# Minibinder mutations against a Campylobacterales CoA-binding protein

A leucine in a surface loop marked the site on the target, a CoA-binding protein from Campylobacterales. Aromatic side chains from a 75-residue helical minibinder gathered around it, with charged and polar contacts on either side.

Target sequence: MLNNSQSKTIVDIIKKCKNIAVVGLSPNQNKPSYEVSKYLQERGYEIFPVYPKKCVILGKESVSSIRKINENVDLVLMFRKGEFATELIDDISAKGIKNFWLQLGITNDNVRLLCEELGINFVQDACIKIEINKMEIDKQTANQ

Starting binder: ELSEEEIEEAFKRLVVAAYAKYFLNDRESALREVEEILGGNSEVSEELLERMRELLANEGEFRKYFSENMYDDEE

The predicted pose of the binder on its target:
């Protein structure tokens, strides 16, 4: 099951990553990309918006490519169609980024195989906000 | 009066409000939140609520709707 095989990777990303480049982060607050990114920002993650137009999203000026982010990036979180992950993996590898996450409903099995080969931790078809909530619920249940 | 485009955008806002609780197996809480956002009884509000109830009735259909409609690949 994809979710079961990803469980450890998901937990490690959530606990260890801080600087997140969000590819396809829309300035439209009615989009899941904005809603999820705002949730992450409220929880102390640093969000670097990657969006085709130059604008301010969640208090940060967007860049058109992850290559233009000067800060260290721990995770690339993608809200674009899965085909775009094929183009994005080259930039991820070139920048030495170790974690790549395709959001809920987004898959690319060719990129999954490439990430395995390149030593990049890969998650697909999962929502990071939902996974954080699952971890918090599981933690509460274990403590009771 | 809302256009069809405005009504569809309003529906998508409801989906964004509901999806996390829905996938955490709390369909009733997801639906209650949608009802609070809609706030009143109008023909548009009743239509949106009924459409949301139908969408939430089947996880497979909700997942398909979400993946097909909620991401925007603007250039």
């Amino acid at each position: 099951m994809l979710n079961n095989s990803q469980s450890k990777t998901i937990v490690d990303i959530i606990k260890k990553c801080k600087n997140i480049a969000v590819v396809g982060l829309s300035p439209n607050q009615n989009k899941p990309s904005y809603e999820v990114s705002k949730y992450l920002q409220e929880r102390g993650y640093e969000i670097f918006p990657v969006y085709p137009k130059k604008c301010v999203i969640l208090g940060k000026e967007s860049v058109s490519s992850i290559r233009k982010i000067n800060e260290n990036v721990d995770l690339v979180l993608m809200f674009r169609k899965g085909e775009f992950a094929t183009e994005l993996i080259d930039d991820i590898s070139a920048k030495g980024i170790k974690n790549f996450w395709l959001q809920l409903g987004i898959t690319n099995d060719n990129v999954r195989l490439l990430c395995e080969e390149l030593g990049i931790n890969f998650v697909q078809d999962a929502c990071i906000k939902i996974e954080i909530n699952k971890m918090e619920i599981d933690k509460q249940t274990a403590n009771q | 009066e809302l256009s069809e485009e405005e009504i569809e955008e309003a529906f998508k806002r409801l989906v964004v409000a509901a999806y996390a609780k829905y996938f955490l197996n709390d369909r009733e809480s997801a639906l209650r939140e949608v009802e609070e956002i809609l706030g009143g009884n109008s023909e548009v509000s009743e239509e949106l609520l009924e459409r949301m109830r139908e969408l939430l009735a089947n996880e497979g259909e909700f997942r398909k709707y979400f993946s097909e409609n909620m991401y925007d690949d603007e250039e």

All structures were computed, and any gain, loss or preservation of binding was predicted rather than measured. At the start, binder F23 (helix 1), F66 (helix 4) and Y71 (the C-terminal tail) all touched that leucine, target L104. Each mutant was made from the template, the best binder up to that point.

1. A20→V, R63→F and E74→D were combined. A20 in helix 1 had grazed target K129 and I130, R63 in helix 4 had formed a salt bridge with target D125, and E74 in the tail had brushed target Y51 and P52. The predicted effect on binding was negative, and the template stayed. The mutant could not be placed reliably on the target. Losing the salt bridge was a plausible cause, though no mutation was isolated.

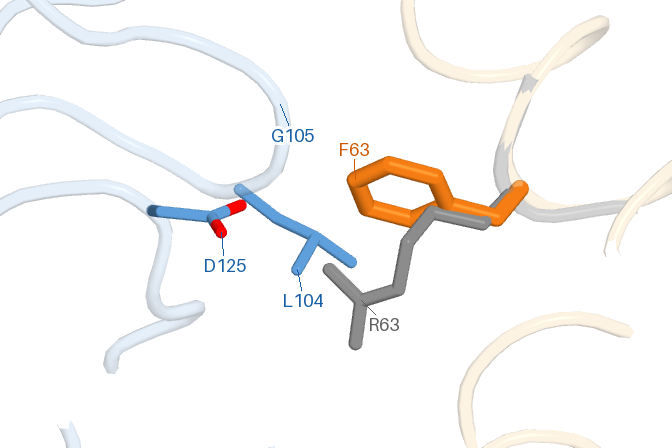
R63→F beside target L104, G105 and D125, with the old side chain gray, the new one orange and target residues blue. The close-ups each come from a single predicted structure, whose polar contacts are dashed; a bond that most other predictions lack is treated as absent in the text.

2. A20→T alone replaced the alanine that had grazed target K129 and I130. The predicted consequence was stronger binding, and this mutant became the template. T20 lay against target K129 and hydrogen-bonded to it. Threonine probably helped by adding a little bulk and a hydroxyl within reach of the lysine.

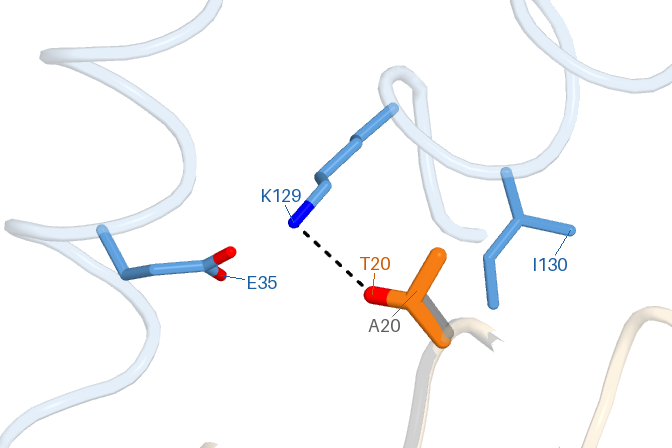
A20→T with target E35, K129 and I130.

3. F66→L replaced a helix 4 ring that had rested on target P32 and L104. The modelled interaction was essentially undisturbed, and the template was kept. L66 held only L104, while binder V16, Y19 and Y71 gained contacts with target K31, P32 and Q103, respectively. These may have offset the smaller side chain.

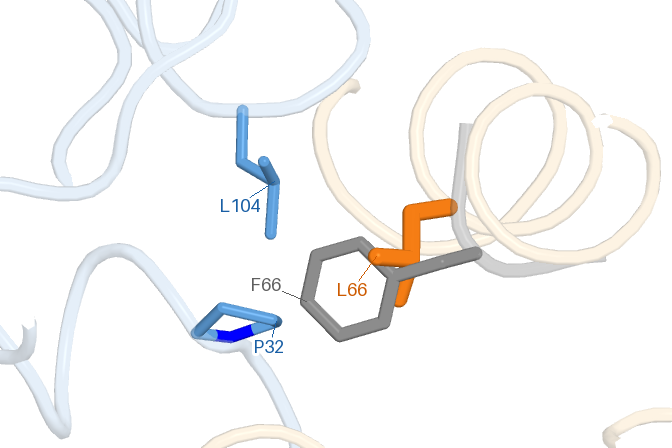
F66→L with target P32 and L104.

4. T20→K removed the threonine hydrogen-bonded to target K129. Its computed effect on binding was negative, so T20 stayed. K20 leaned on target I130 instead, and binder Y19 no longer packed against target E35. The lost hydrogen bond and a like charge near K129 were likely reasons.

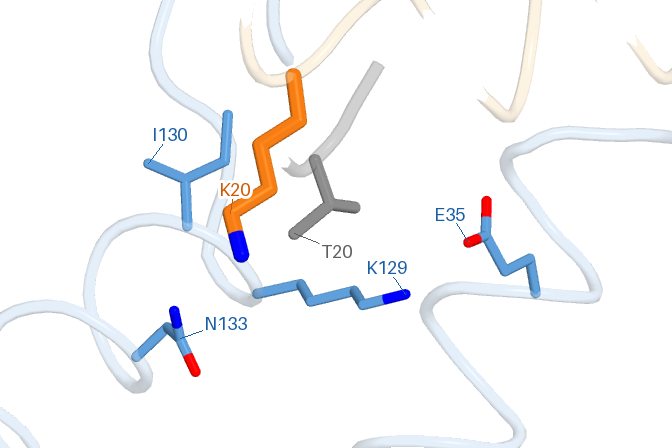
T20→K with target E35, K129, I130 and N133.

5. T20→W, F23→I and E75→V came together. T20 had bonded to target K129, F23 had covered target L104 and I130, and the backbone of E75 had hydrogen-bonded to target Y51. The expected consequence was greatly weakened binding, and the mutant was dropped. No dependable complex emerged. Tryptophan may have crowded the interface while isoleucine covered less of the hydrophobic patch, but the causes could not be separated.

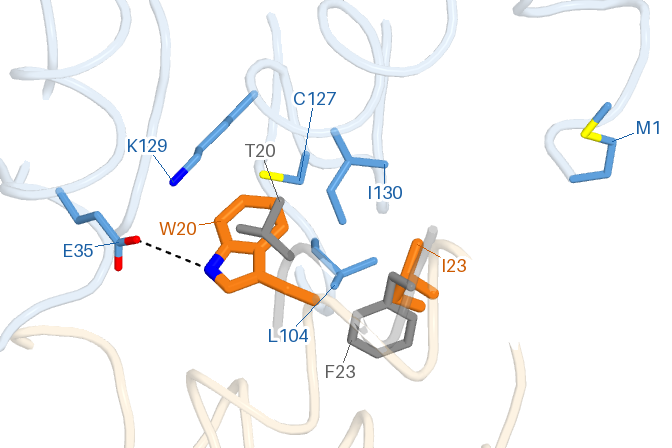
T20→W and F23→I with target M1, E35, L104, C127, K129 and I130.

6. T20→E put an acid in place of the hydroxyl facing target K129. The predicted interaction remained about as strong, and the template kept T20. E20 formed a salt bridge with K129 and a hydrogen bond to target N133, while binder Y19 lost its packing against target E35. Either an acid or a hydroxyl seemed to suit the lysine, with no net reward for the charge.

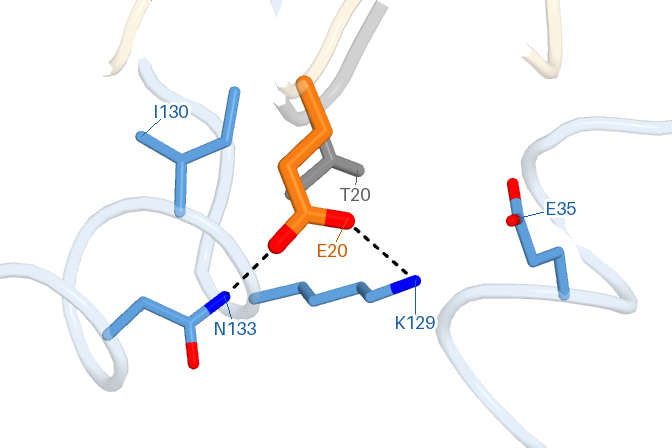
T20→E with target E35, K129, I130 and N133.

7. R63→K, M70→L and E74→D were made together. R63 had paired with target D125, M70 in the tail had touched target P32, and the E74 backbone had bonded to target Y51. The predicted effect on binding was positive, and all three entered the template. K63 kept the salt bridge and also lay against target L104 and D125, L70 stayed on P32, and D74 only skimmed the target. Binder T20 lost its packing against target K129. The added packing of K63 may have contributed, but it was not tested alone.

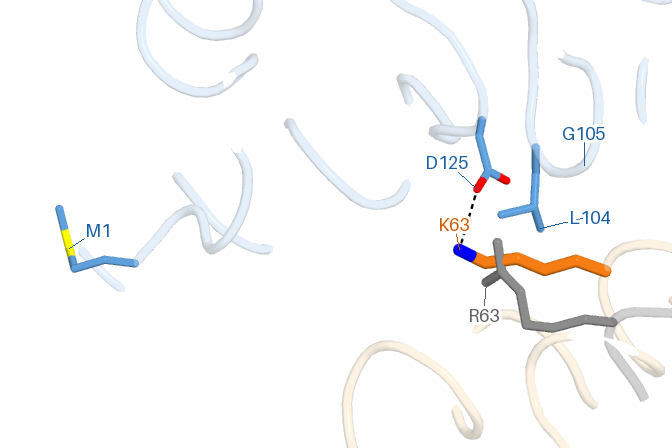
R63→K with target M1, L104, G105 and D125.

8. V16→A shortened a helix 1 residue that had rested on target P32. The computed interaction was about as strong as before, and V16 was retained. A16 merely grazed target N30, and packing was lost between binder Y19 and target E35 and between binder Y71 and target P32. The contacts did not explain why these losses cost so little.

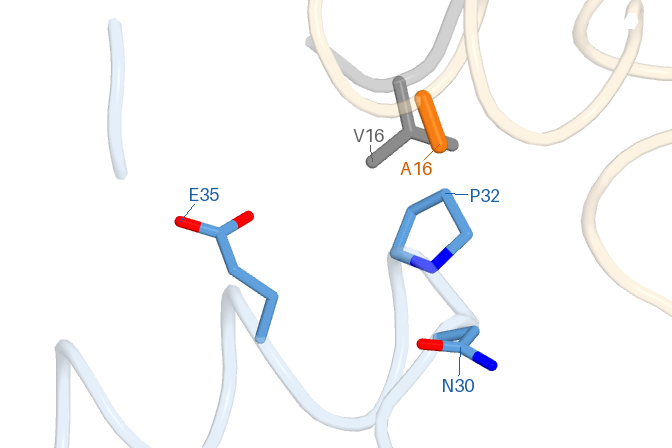
V16→A with target N30, P32 and E35.

9. Y22→R, S67→V and D73→P were combined. Y22 in helix 1 had made no lasting target contact, S67 in helix 4 had hydrogen-bonded to the backbone of target G105, and D73 in the tail had touched target K81. The predicted consequence was much weaker binding, and none was kept. V67 still touched G105 without the bond, and neither R22 nor P73 engaged the target. Binder Y19 lost target E35 and met C127, while binder F66 left target L104. These wider changes suggested a shifted binder, with no single mutation clearly responsible.

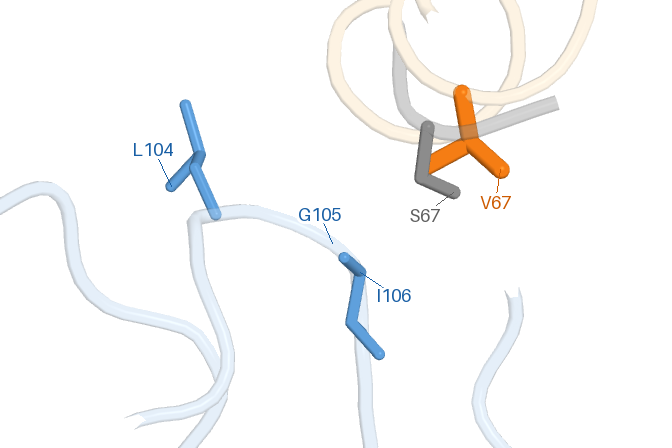
S67→V with target L104, G105 and I106.

10. K63→L, N69→L and D73→R altered helix 4 and the tail. K63 had engaged target D125 and L104, N69 had brushed target K31, and D73 had touched target K81. Due to these mutations, the predicted interaction was severely undermined, and the template stood. The binder's placement was too uncertain to give contacts. Removing the D125 salt bridge and bringing an arginine near target R80 and K81 could both have hurt.

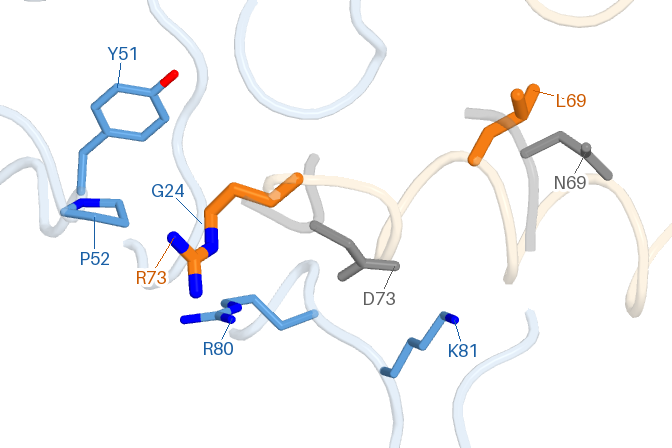
D73→R and N69→L, with the mutant laid onto the earlier design's pose, beside target G24, Y51, P52, R80 and K81.

11. E5→K, Y19→Q and N58→D came next. Y19 in helix 1 had hydrogen-bonded to target E35 and lain against E35 and I130, whereas E5 (helix 1) and N58 (a loop) had no regular target partner. The modelled effect on binding was negative, and the mutant was set aside. Q19 kept only I130, K5 and D58 stayed unengaged, and binder L24 gained target I137. Loss of the tyrosine's hold on E35 was the likeliest cause, though the charge changes could have contributed.

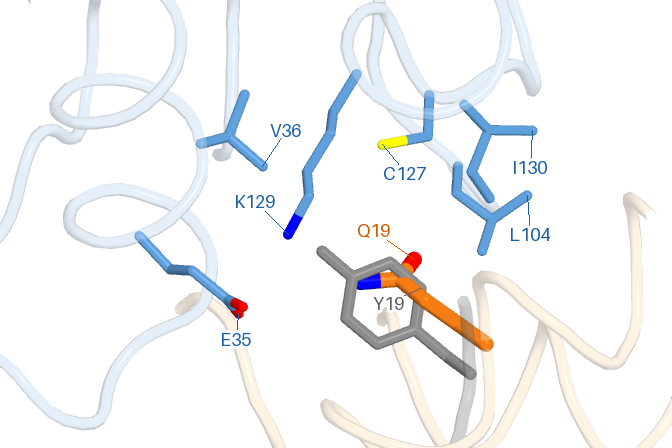
Y19→Q with target E35, V36, L104, C127, K129 and I130.

12. D72→G removed a tail side chain that had hydrogen-bonded to target S26 and formed a salt bridge with target K31. The predicted consequence was preserved binding, with no change of template. G72 made only glancing contact with target K31 and F79. Polar pairs on a flexible tail may have gained little over contact with water.

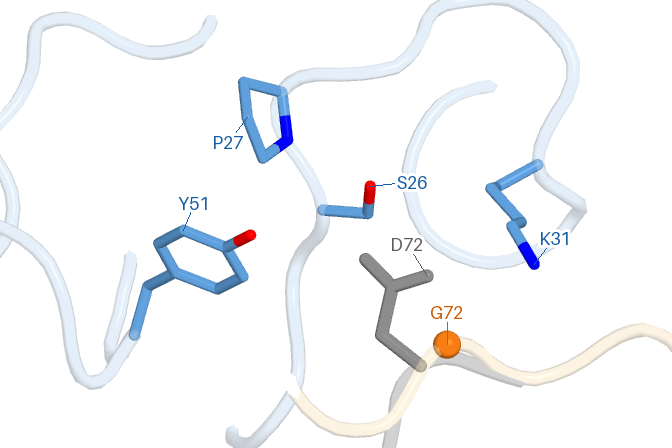
D72→G with target S26, P27, K31 and Y51.

13. S67→T added a methyl group to the serine bonded to the backbone of target G105. Due to this mutation, the computed interaction was undermined, and S67 stayed. T67 lost the bond and hardly reached G105, although binder V16 and T20 gained packing against target E35 and K129, respectively. Threonine apparently gave up the hydrogen bond without keeping close packing in its place.

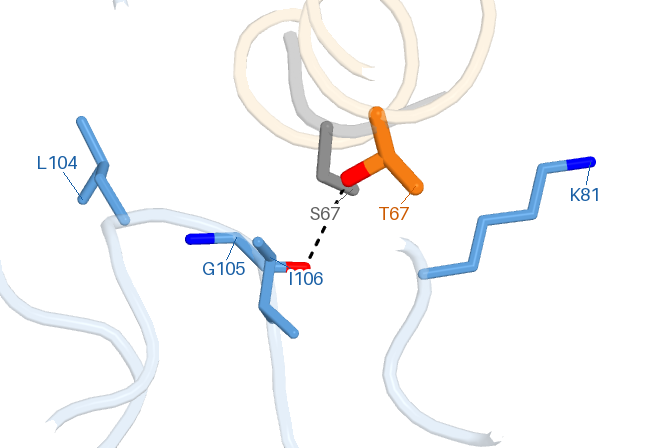
S67→T with target K81, L104, G105 and I106.

14. L24→I reshaped a helix 1 side chain that had lain across target I130, N133 and K134. The expected effect on binding was neutral, and L24 remained. I24 touched only N133, suggesting that the exact fit against this target helix mattered little.

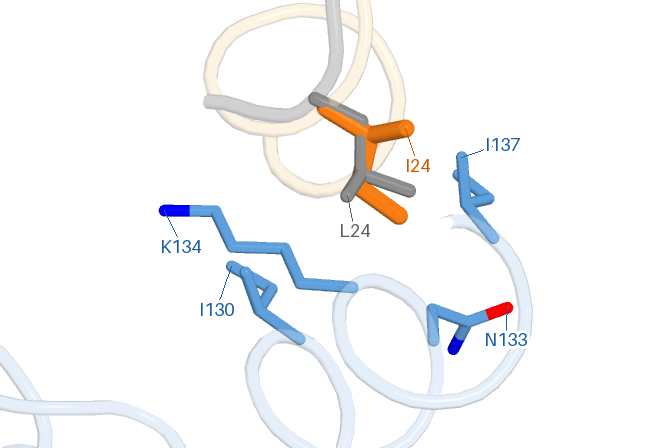
L24→I with target I130, N133, K134 and I137.

15. N25→Y, E46→R and S67→V were combined. N25 (helix 1) and E46 (helix 3) had lacked persistent target contacts, while S67 had bonded to target G105. The predicted consequence was strengthened binding, and the mutant became the template. V67 sat against G105, Y25 brushed target I137, and R46 found no partner. Binder K63 gained G105, while both it and binder F66 lost target L104. Valine kept the packing that threonine had lost, but it had also been present in mutant 9, so the accompanying mutations evidently mattered. The contacts did not clearly explain the gain.

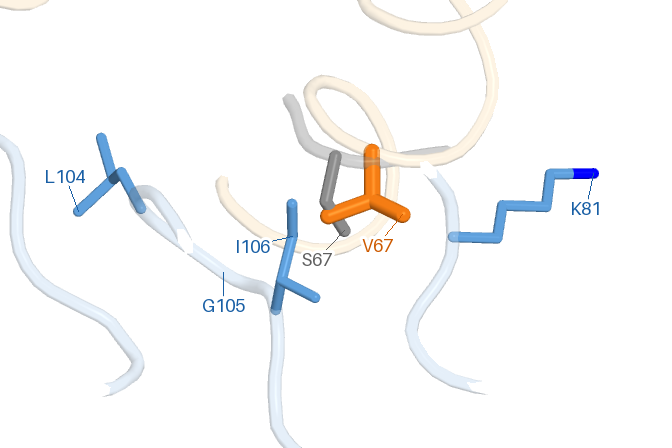
S67→V with target K81, L104, G105 and I106.

16. F66→L recurred, now in a template where the ring rested only on target P32. The predicted interaction was again undisturbed, and F66 was kept. L66 touched target L104 instead, and binder Y19 picked up P32, possibly compensating as in mutant 3.

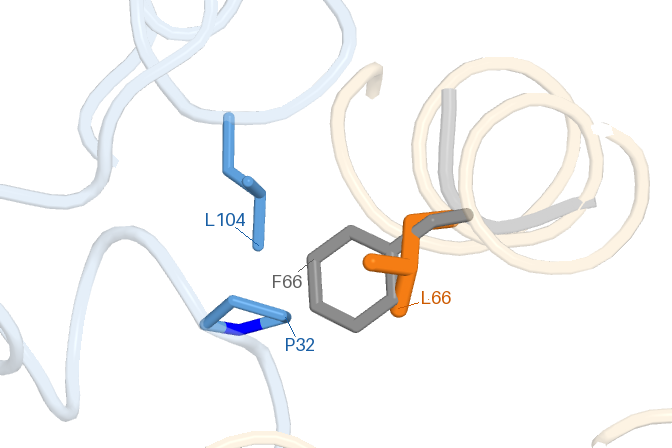
F66→L with target P32 and L104.

17. R13→Y, E68→Q and D73→N were made together. R13 (helix 1) had touched target N30, and E68 (helix 4) had no stable target partner. D73 had by now formed hydrogen bonds to target S26 and Y51 and a salt bridge with target K31. The computed effect on binding was neutral, and the template was unchanged. Y13 only skimmed N30, Q68 stayed free, and N73 lay against target K81 and bonded to its backbone. The tail seemed able to trade one set of polar partners for another.

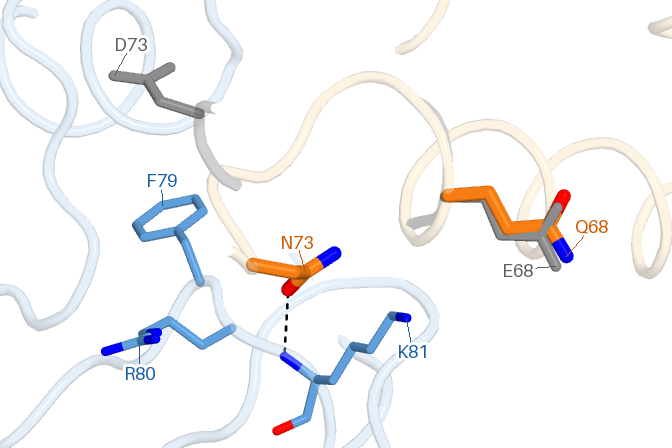
D73→N and E68→Q, with the old binder laid onto the new pose, beside target F79, R80 and K81.

18. Y19→T, D72→S and D73→E were combined. Y19 had held target E35 and I130, D72 had made a backbone hydrogen bond to target K31 and a salt bridge with target R80, and D73 had engaged target S26, K31 and Y51. The predicted consequence was weakened binding, and the template stayed. T19 scarcely reached target L104 and I130, S72 only brushed K31, and E73 paired with R80. As in mutant 11, loss of the tyrosine was a likely but unisolated cause.

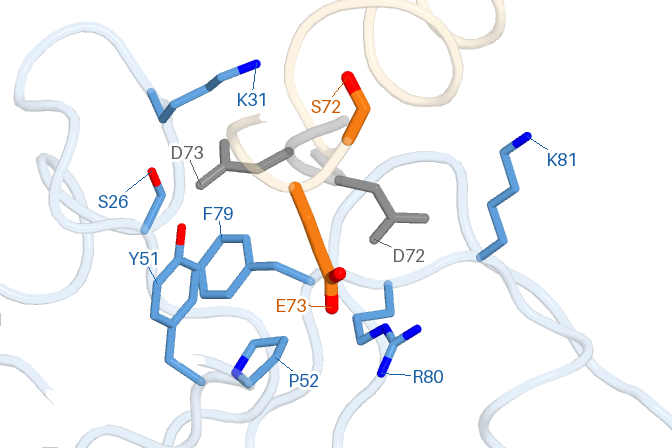
D73→E and D72→S with target S26, K31, Y51, P52, F79, R80 and K81.

The best design overall was mutant 15, carrying A20→T, N25→Y, E46→R, R63→K, S67→V, M70→L and E74→D. It was predicted to bind far better than the starting design, and its interface was modelled with confidence.

Final binder: ELSEEEIEEAFKRLVVAAYTKYFLYDRESALREVEEILGGNSEVSRELLERMRELLANEGEFKKYFVENLYDDDE

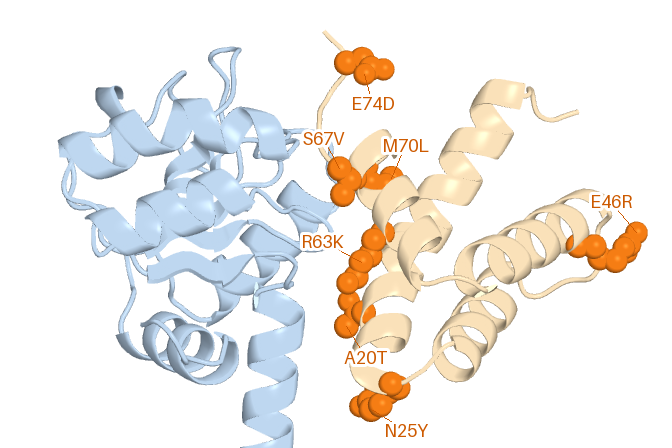
The whole final complex, with the target pale blue, the binder pale orange and side chains that differ from the start as orange spheres.

The predictions favored a hydrophobic centre, with binder F23 on target L104 and I130, and binder F66 and L70 on target P32. Binder Y71, never mutated, touched target P32, F79, L104 and I106 and bonded to the L104 backbone. Around this centre, the favored binder had a tyrosine at 19 for target E35, a threonine or glutamate at 20 near target K129, and a positive side chain at 63 for target D125. Support for positions 19, 23 and 63 came only from combined mutations.

At binder position 67, the predictions favored close contact with target G105, from serine or, in a suitable background, valine. They tolerated alanine at 16, isoleucine at 24, leucine at 66, glycine at 72 and asparagine at 73. They disfavored lysine at 20 and threonine at 67, as well as combinations that removed Y19, made 63 hydrophobic, paired W20 with I23, or put proline or arginine at 73, near the target's basic R80 and K81.